Scientist: What surface does the binder cover? The target is a metal-dependent transcriptional regulator from Thermoplasmata, possibly just one domain, and the binder is a 71-residue minibinder.

Target: MTTGRIEDYLEALNFIIKKKGYAKVKDIAAYFDISPSSVTEMFQKLEKQGFVNYEKYGGATLTKKGEKIAVNTRKKHDTIYQFLRIFDVPNEVANEDACRIEHVVHKKTMLRLTQFVSFINKYDKKPRWLEHFQQYYTTGSLPECERIEKNK

Starting binder: MGISSDDRYFADQYISRAKRRFKEGNLKSAERRLKEALEILDASKLTEEERNYYYSKIEELAKKVAERMKQ

This is the structural model for those sequences.
């Protein structure tokens, strides 16, 4: 089982537990569209690793360790998603790519991505340099750098 | 206010999976994924822009699924 698969499960568990108080095998099986037996096997492995508390008939909850991983993974997803959206990557593509990238990005890279997204989010509107970049990938040309301010 | 980050993430996950299942010909699975996305969105606080975006997108795919199921 890969680290990315564990993180996917913990994210889904965190969401369902937040909504329902616990997560049953059927809830996760429906979410991932996989067999209940596959989910049961995963819950047992996650319990052995200290990420979940699993009761056969009561469902699963997250340990503090499991919750921390779920929250951290989700923060990485949101950062990468927002980064891709800054460059007008369509919502669904940005979401899918963020889901794949979030599991493999080095912590140092995530730090700079987080800082960049935070920096852009401090503007009420897109910075002009970003608008110029977006014009560039749309047309292949840089925008005219004429003075615009003379009317304001 | 707009859609929460959690609701957006999981709604997008269900929509993406619905499209994948539709491409694979798993029409019942595609329909279930769309229903799950709608459950999240129906319970969410959406801006008018977000509502138009998500519901038009889901409606478009739902029509395609329904047409294929009649065949």
């Amino acid at each position: 089982m890969t680290t990315g698969r564990i993180e996917d499960y913990l994210e889904a568990l965190n969401f369902i537990i937040k909504k329902k108080g616990y997560a049953k095998v059927k809830d996760i099986a429906a979410y991932f569209d996989i067999s209940p037996s596959s989910v049961t096997e995963m819950f047992q492995k996650l319990e052995k690793q200290g990420f979940v508390n699993y009761e056969k008939y009561g469902g699963a909850t997250l340990t503090k360790k499991g919750e921390k991983i779920a929250v951290n993974t989700r923060k990485k997803h949101d950062t990468i998603y927002q980064f891709l959206r800054i460059f007008d990557v369509p919502n669904e593509v940005a979401n899918e790519d963020a889901c794949r990238i979030e599991h493999v990005v080095h912590k140092k890279t995530m730090l700079r991505l987080t800082q960049f997204v935070s920096f852009i989010n401090k503007y009420d509107k897109k910075p002009r340099w970003l608008e110029h970049f977006q014009q560039y990938y749309t047309t292949g040309s840089l925008p005219e750098c004429e003075r615009i301010e003379k009317n304001k | 206010m707009g859609i929460s980050s959690d609701d957006r993430y999981f709604a997008d996950q269900y929509i993406s999976r619905a499209k994948r299942r539709f491409k694979e010909g798993n029409l019942k699975s595609a329909e279930r994924r769309l229903k799950e996305a709608l459950e999240i969105l129906d319970a969410s606080k959406l801006t008018e822009e977000e509502r138009n975006y998500y519901y038009s997108k889901i409606e478009e795919l739902a029509k395609k699924v329904a047409e294929r199921m009649k065949q």

Colleague: A mostly helical surface. The target offers an aromatic patch at F15, Y31 and F32, an acidic loop residue at D33, and a polar stretch including E11, R74, H77 and E92. The binder's first helix makes most of the contacts, while its second reaches the target's A30, D33 and F15. All structures and binding outcomes here are computed, not measured.

Scientist: The first step substitutes Y14L in helix 1 and E36M in helix 2. What happens?

Colleague: The modelled interaction gets stronger, and this becomes the parent, the best design so far, on which further steps build. Leucine keeps tyrosine's contact with the target's Y31. Glutamate only grazed the target's A30, whereas methionine rests against A30 and Y31, although the binder's R17 loses its hold on Y31. A nonpolar chain plausibly suits this patch, but neither substitution is isolated.

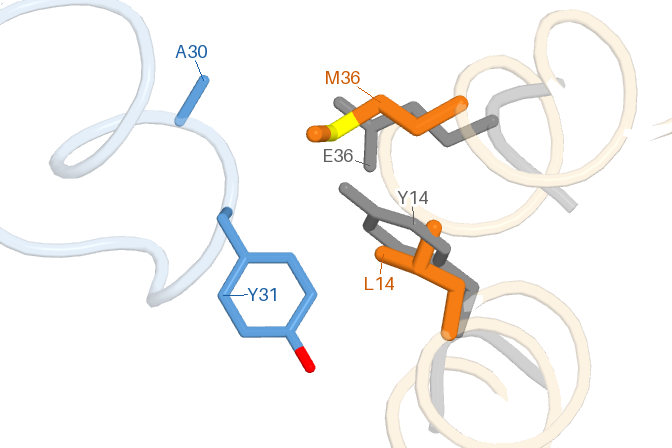
E36M and Y14L beside the target's A30 and Y31, with old side chains gray, new ones orange and target residues blue. Throughout, dashed lines are the polar contacts of just the one model drawn; the description keeps to bonds found in a majority of the models.

Scientist: What about K57R, in helix 3?

Colleague: The modelled interaction is essentially unchanged, so lysine stays. Arginine forms a salt bridge with the target's E92, which lysine hardly reached. An exposed ion pair may gain little over contact with water.

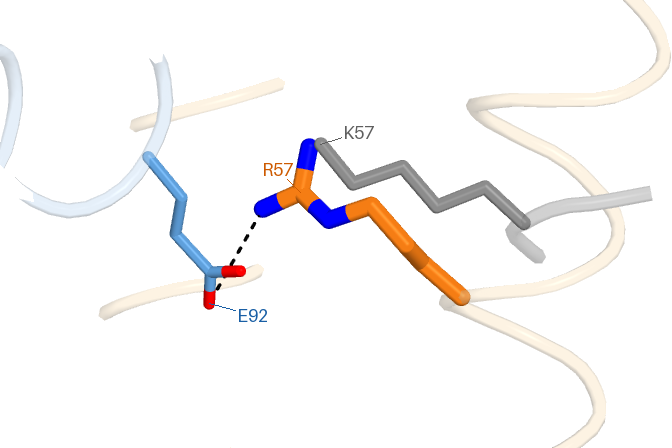
K57R with the target's E92.

Scientist: And D7E in helix 1 with R33Q in helix 2?

Colleague: Together they strengthen the modelled interaction, and both carry forward. Glutamate keeps aspartate's salt bridge to the target's K19. Glutamine gives up arginine's bridge to the target's D33 but still touches it, and hydrogen-bonds to the backbone of Y31 instead of A30. The binder's R17 and R21 also gain bonds to the target backbone, at Y31 and F32. That network may help, though the credit cannot be divided.

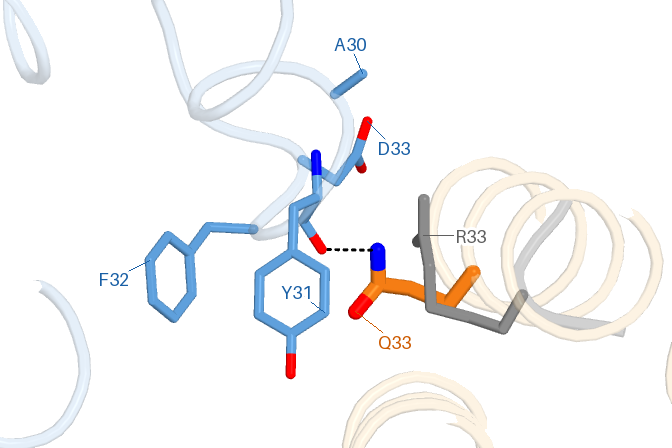
R33Q with the target's A30, Y31, F32 and D33.

Scientist: How do Y9S and R21Y fare, both in helix 1?

Colleague: The modelled interaction gets far weaker. Tyrosine 9 lay against the target's E11, R74 and H77, hydrogen-bonding to E11; serine bonds to R74, H77 and N95 instead, and the binder shifts. Tyrosine 21 hydrogen-bonds to the target's D33 but loses arginine's salt bridge there and its bond to the F32 backbone. The new bonds apparently cannot make up for these losses.

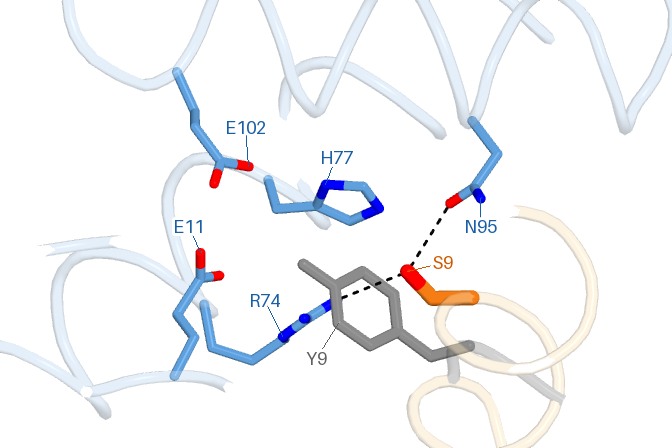
Y9S with the target's E11, R74, H77, N95 and E102.

Scientist: What does E7W do?

Colleague: It weakens the modelled interaction. Tryptophan lies against the target's F15 and K19, but the salt bridge to K19 is gone. Charge pairing seems worth more here than added surface.

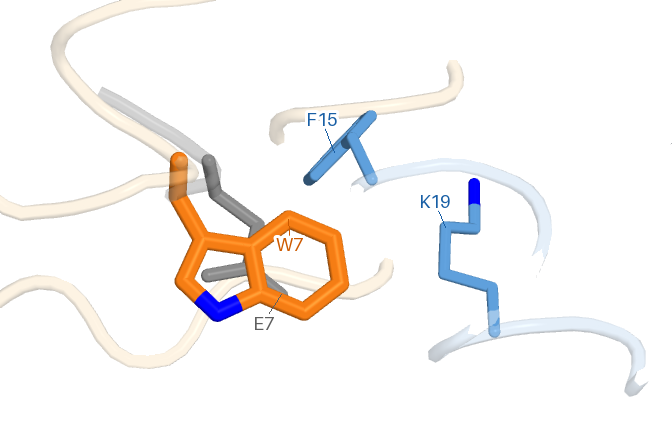
E7W with the target's F15 and K19.

Scientist: Suppose helix 1 takes F10Y and R21K.

Colleague: The modelled interaction comes out weaker. Tyrosine keeps phenylalanine's contacts with the target's F15 and Y31 and bonds to the E11 backbone. Lysine, though still positive, finds no lasting contact where arginine held the target's F32 and D33. That loss is a likely cause, but the tyrosine could contribute.

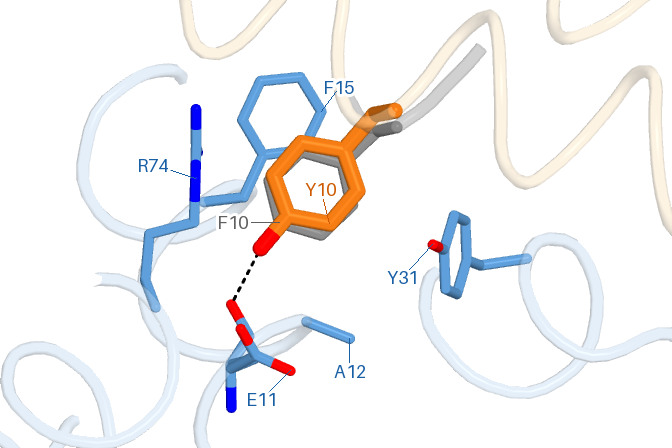
F10Y with the target's E11, A12, F15, Y31 and R74.

Scientist: And F10R, with Y53H in helix 3?

Colleague: That pair leaves the modelled interaction much weaker. Arginine still touches the target's F15 and Y31 and forms a salt bridge with E11, but it sits near the positive R74, and the binder's Y9 loses its bond to E11. Histidine loses only a faint contact with the target's N91. I suspect the charge among aromatic rings, though it is not isolated.

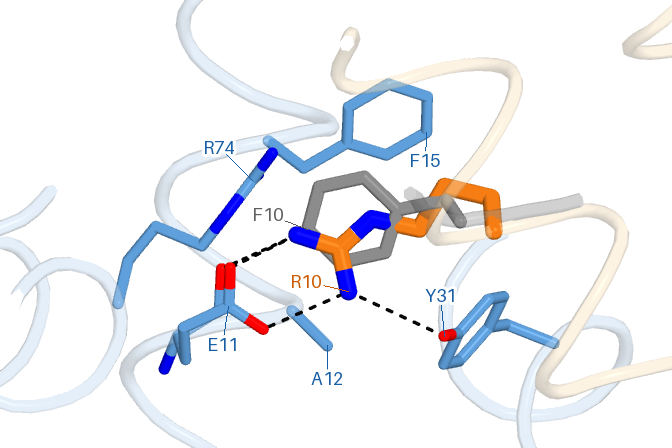
F10R with the target's E11, A12, F15, Y31 and R74.

Scientist: What comes of I40L, in helix 2?

Colleague: A stronger modelled interaction, and a new parent. Both side chains rest on the target's F15, so the contacts do not explain the gain. Leucine's shape or greater preference for helices might.

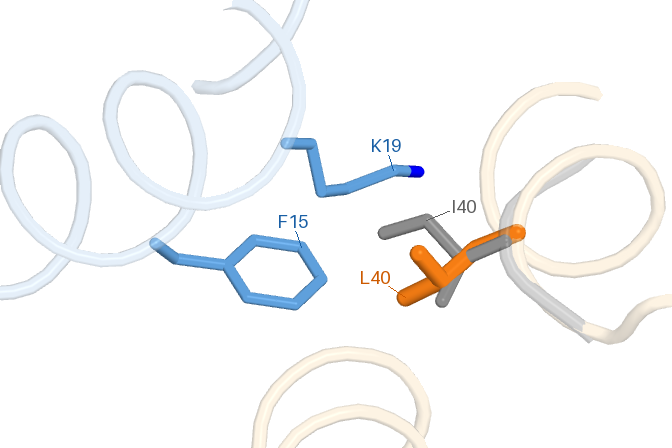
I40L with the target's F15 and K19.

Scientist: How about S5E, near the start of helix 1?

Colleague: The modelled interaction holds about level, and serine stays. Serine only brushed the target's R74. Glutamate bonds to it through the binder's backbone, which needs no particular side chain. The binder's M1 and E7 gain contacts, while its M36 leaves the target's Y31.

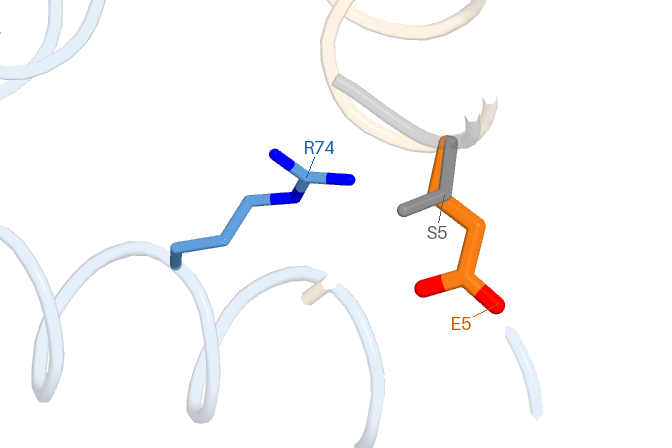
S5E with the target's R74.

Scientist: What follows from S29Q, in helix 2?

Colleague: The modelled interaction weakens sharply. Glutamine keeps serine's hydrogen bond to the target's D33 and presses against it, while the binder's Q33 loses contact with that aspartate. Crowding is possible, but the contacts hardly explain so large a drop.

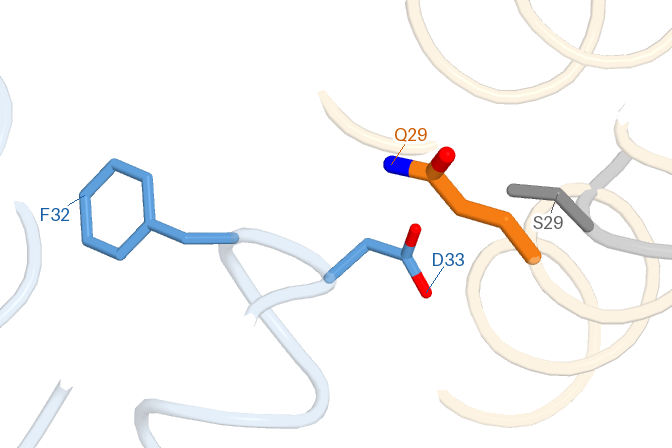
S29Q with the target's F32 and D33.

Scientist: And Q33I?

Colleague: With isoleucine, the modelled interaction is weaker. It still touches the target's D33, but cannot make glutamine's hydrogen bonds to the backbone of A30 and Y31, probably leaving those polar groups poorly satisfied.

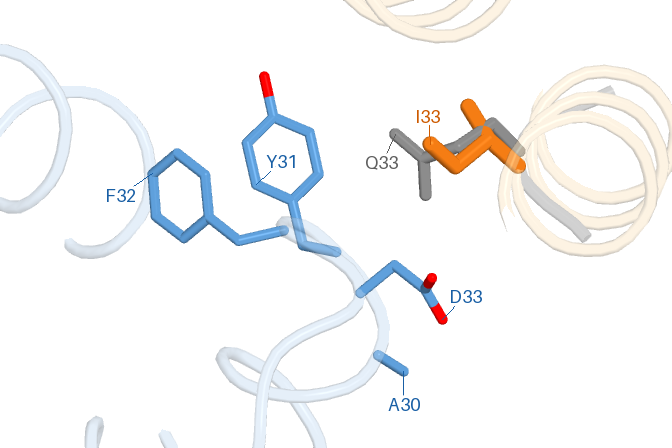
Q33I with the target's A30, Y31, F32 and D33.

Scientist: Back in helix 1, what does R17W give?

Colleague: A far weaker modelled interaction. Tryptophan keeps arginine's contact with the target's F32 and reaches D8, but loses the bond to the Y31 backbone. The binder's Q33 loses its bond there too, and its M36 comes off Y31. The rigid ring appears to disturb its neighbours.

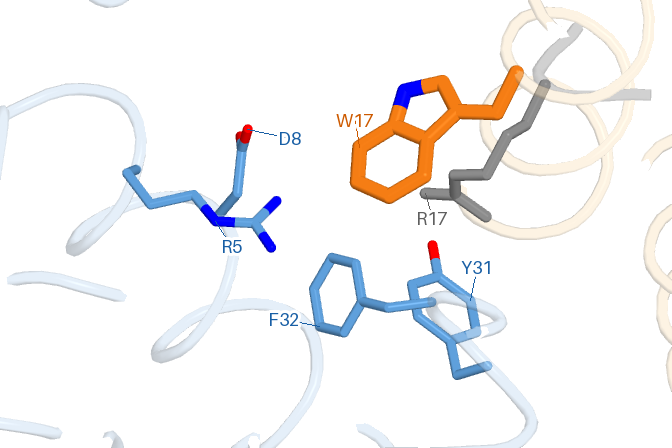
R17W with the target's R5, D8, Y31 and F32.

Scientist: What about Q33L?

Colleague: The modelled interaction becomes much weaker. Leucine leans on the target's Y31, giving up glutamine's backbone bonds and D33 contact, and the binder's R17 also loses its bond to Y31. Together with isoleucine, this suggests the position needs a hydrogen-bond donor.

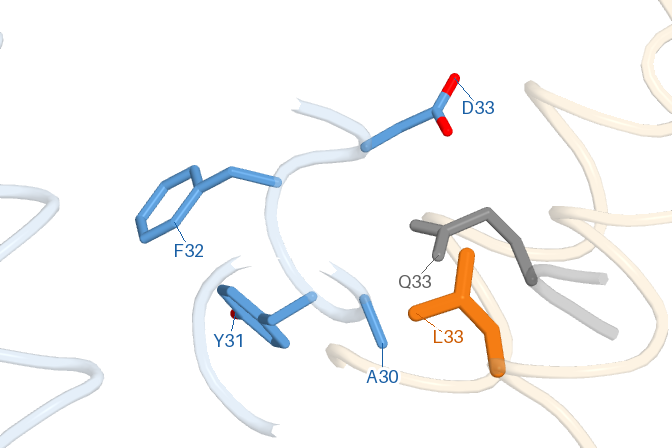
Q33L with the target's A30, Y31, F32 and D33.

Scientist: How does S5R turn out?

Colleague: It makes the modelled interaction weaker. Arginine gains a salt bridge with the target's D78 and a main-chain bond to R74, but brings its charge close to R74's. Repulsion would fit, since neutral serine and acidic glutamate both do better.

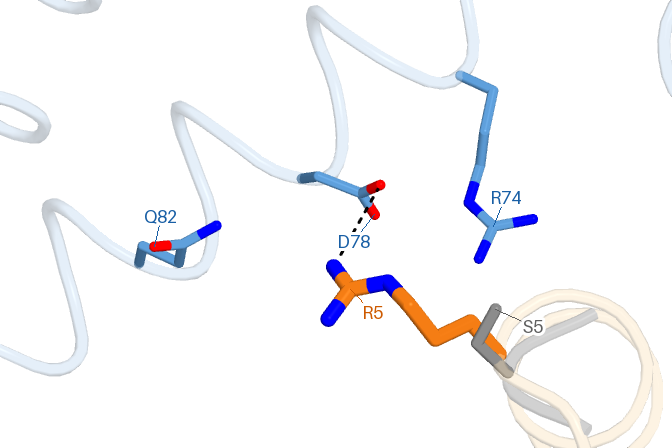
S5R with the target's R74, D78 and Q82.

Scientist: And L14D together with R21K?

Colleague: The modelled interaction is far weaker, and the binder has no reliable predicted placement, so new contacts cannot be described. Leucine covered the target's Y31, and arginine held F32 and D33. Burying an acid against a ring is usually costly, but either substitution could be responsible.

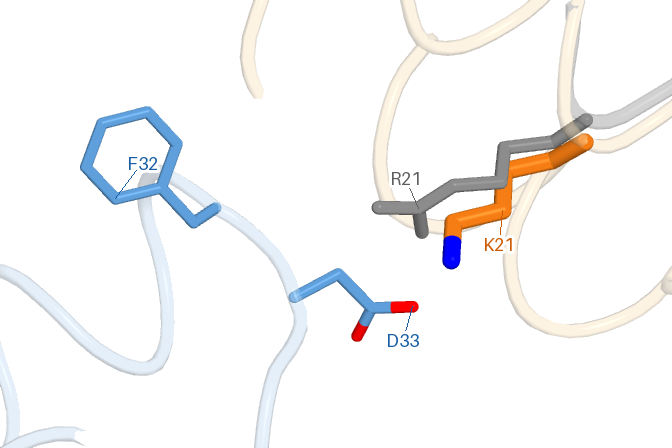
R21K with the target's F32 and D33.

Scientist: What does L14V do?

Colleague: The modelled interaction gets stronger, so valine joins the parent. Like leucine, it sits against the target's Y31. A more compact group may fit better, though the contacts show no clear reason.

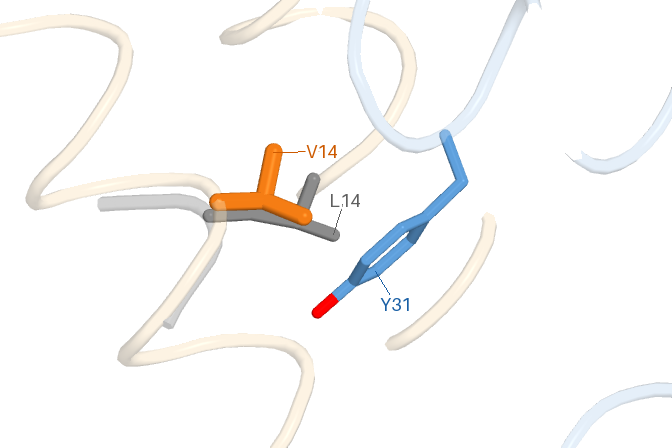
L14V with the target's Y31.

Scientist: What about Y9F, with R32E in helix 2?

Colleague: These weaken the modelled interaction greatly. Phenylalanine keeps contact with the target's R74 and H77 and reaches C99, but lacks the hydroxyl that bonded to E11. Glutamate replaces a salt bridge to the target's D33 with a like charge, and the binder's R21 and Q33 lose bonds to the target backbone. Both substitutions could plausibly hurt.

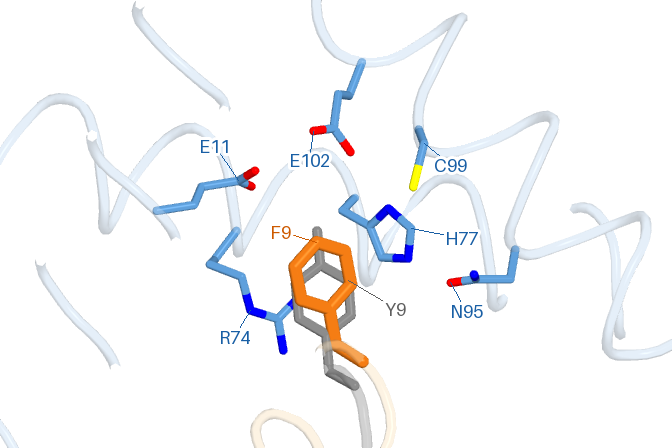
Y9F with the target's E11, R74, H77, N95, C99 and E102.

Scientist: Which design is best overall?

Colleague: The one carrying D7E, Y14V, R33Q, E36M and I40L. Its modelled interaction is far stronger than the starting binder's, and the interface is predicted with confidence.

Final binder: MGISSDERYFADQVISRAKRRFKEGNLKSAERQLKMALELLDASKLTEEERNYYYSKIEELAKKVAERMKQ

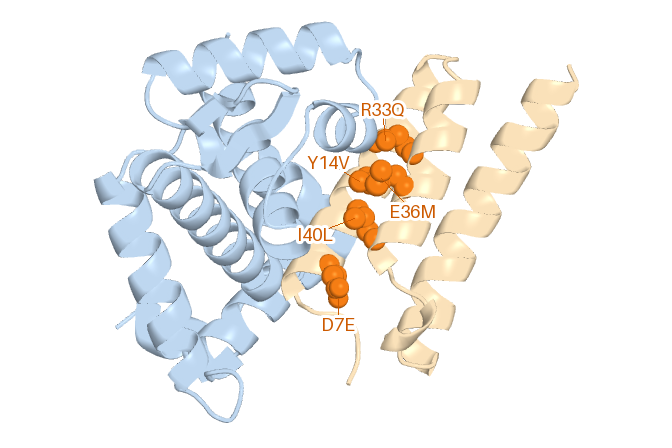
The final complex, with the target pale blue, the binder pale orange and side chains that differ from the start as orange spheres.

Scientist: So what does this target want from a binder?

Colleague: The predictions favor nonpolar cover over the target's F15, A30 and Y31, supplied by the binder's F10, V14, M36 and L40. Around the target's D33 and the backbone before it, they favor hydrogen-bond donors and positive charge: the binder's R17, R21, R32 and Q33, with a small S29. They also favor keeping the binder's Y9, whose ring lies against the target's R74 and H77 while its hydroxyl reaches E11, and an acid at binder position 7.

They disfavor tryptophan at binder positions 7 and 17, glutamine at 29, nonpolar side chains at 33 and positive charge near the target's R74. Charges at binder positions 10 and 14, an acid at 32, and replacing Y9 or R21 also look unfavorable, though that evidence comes only from paired substitutions.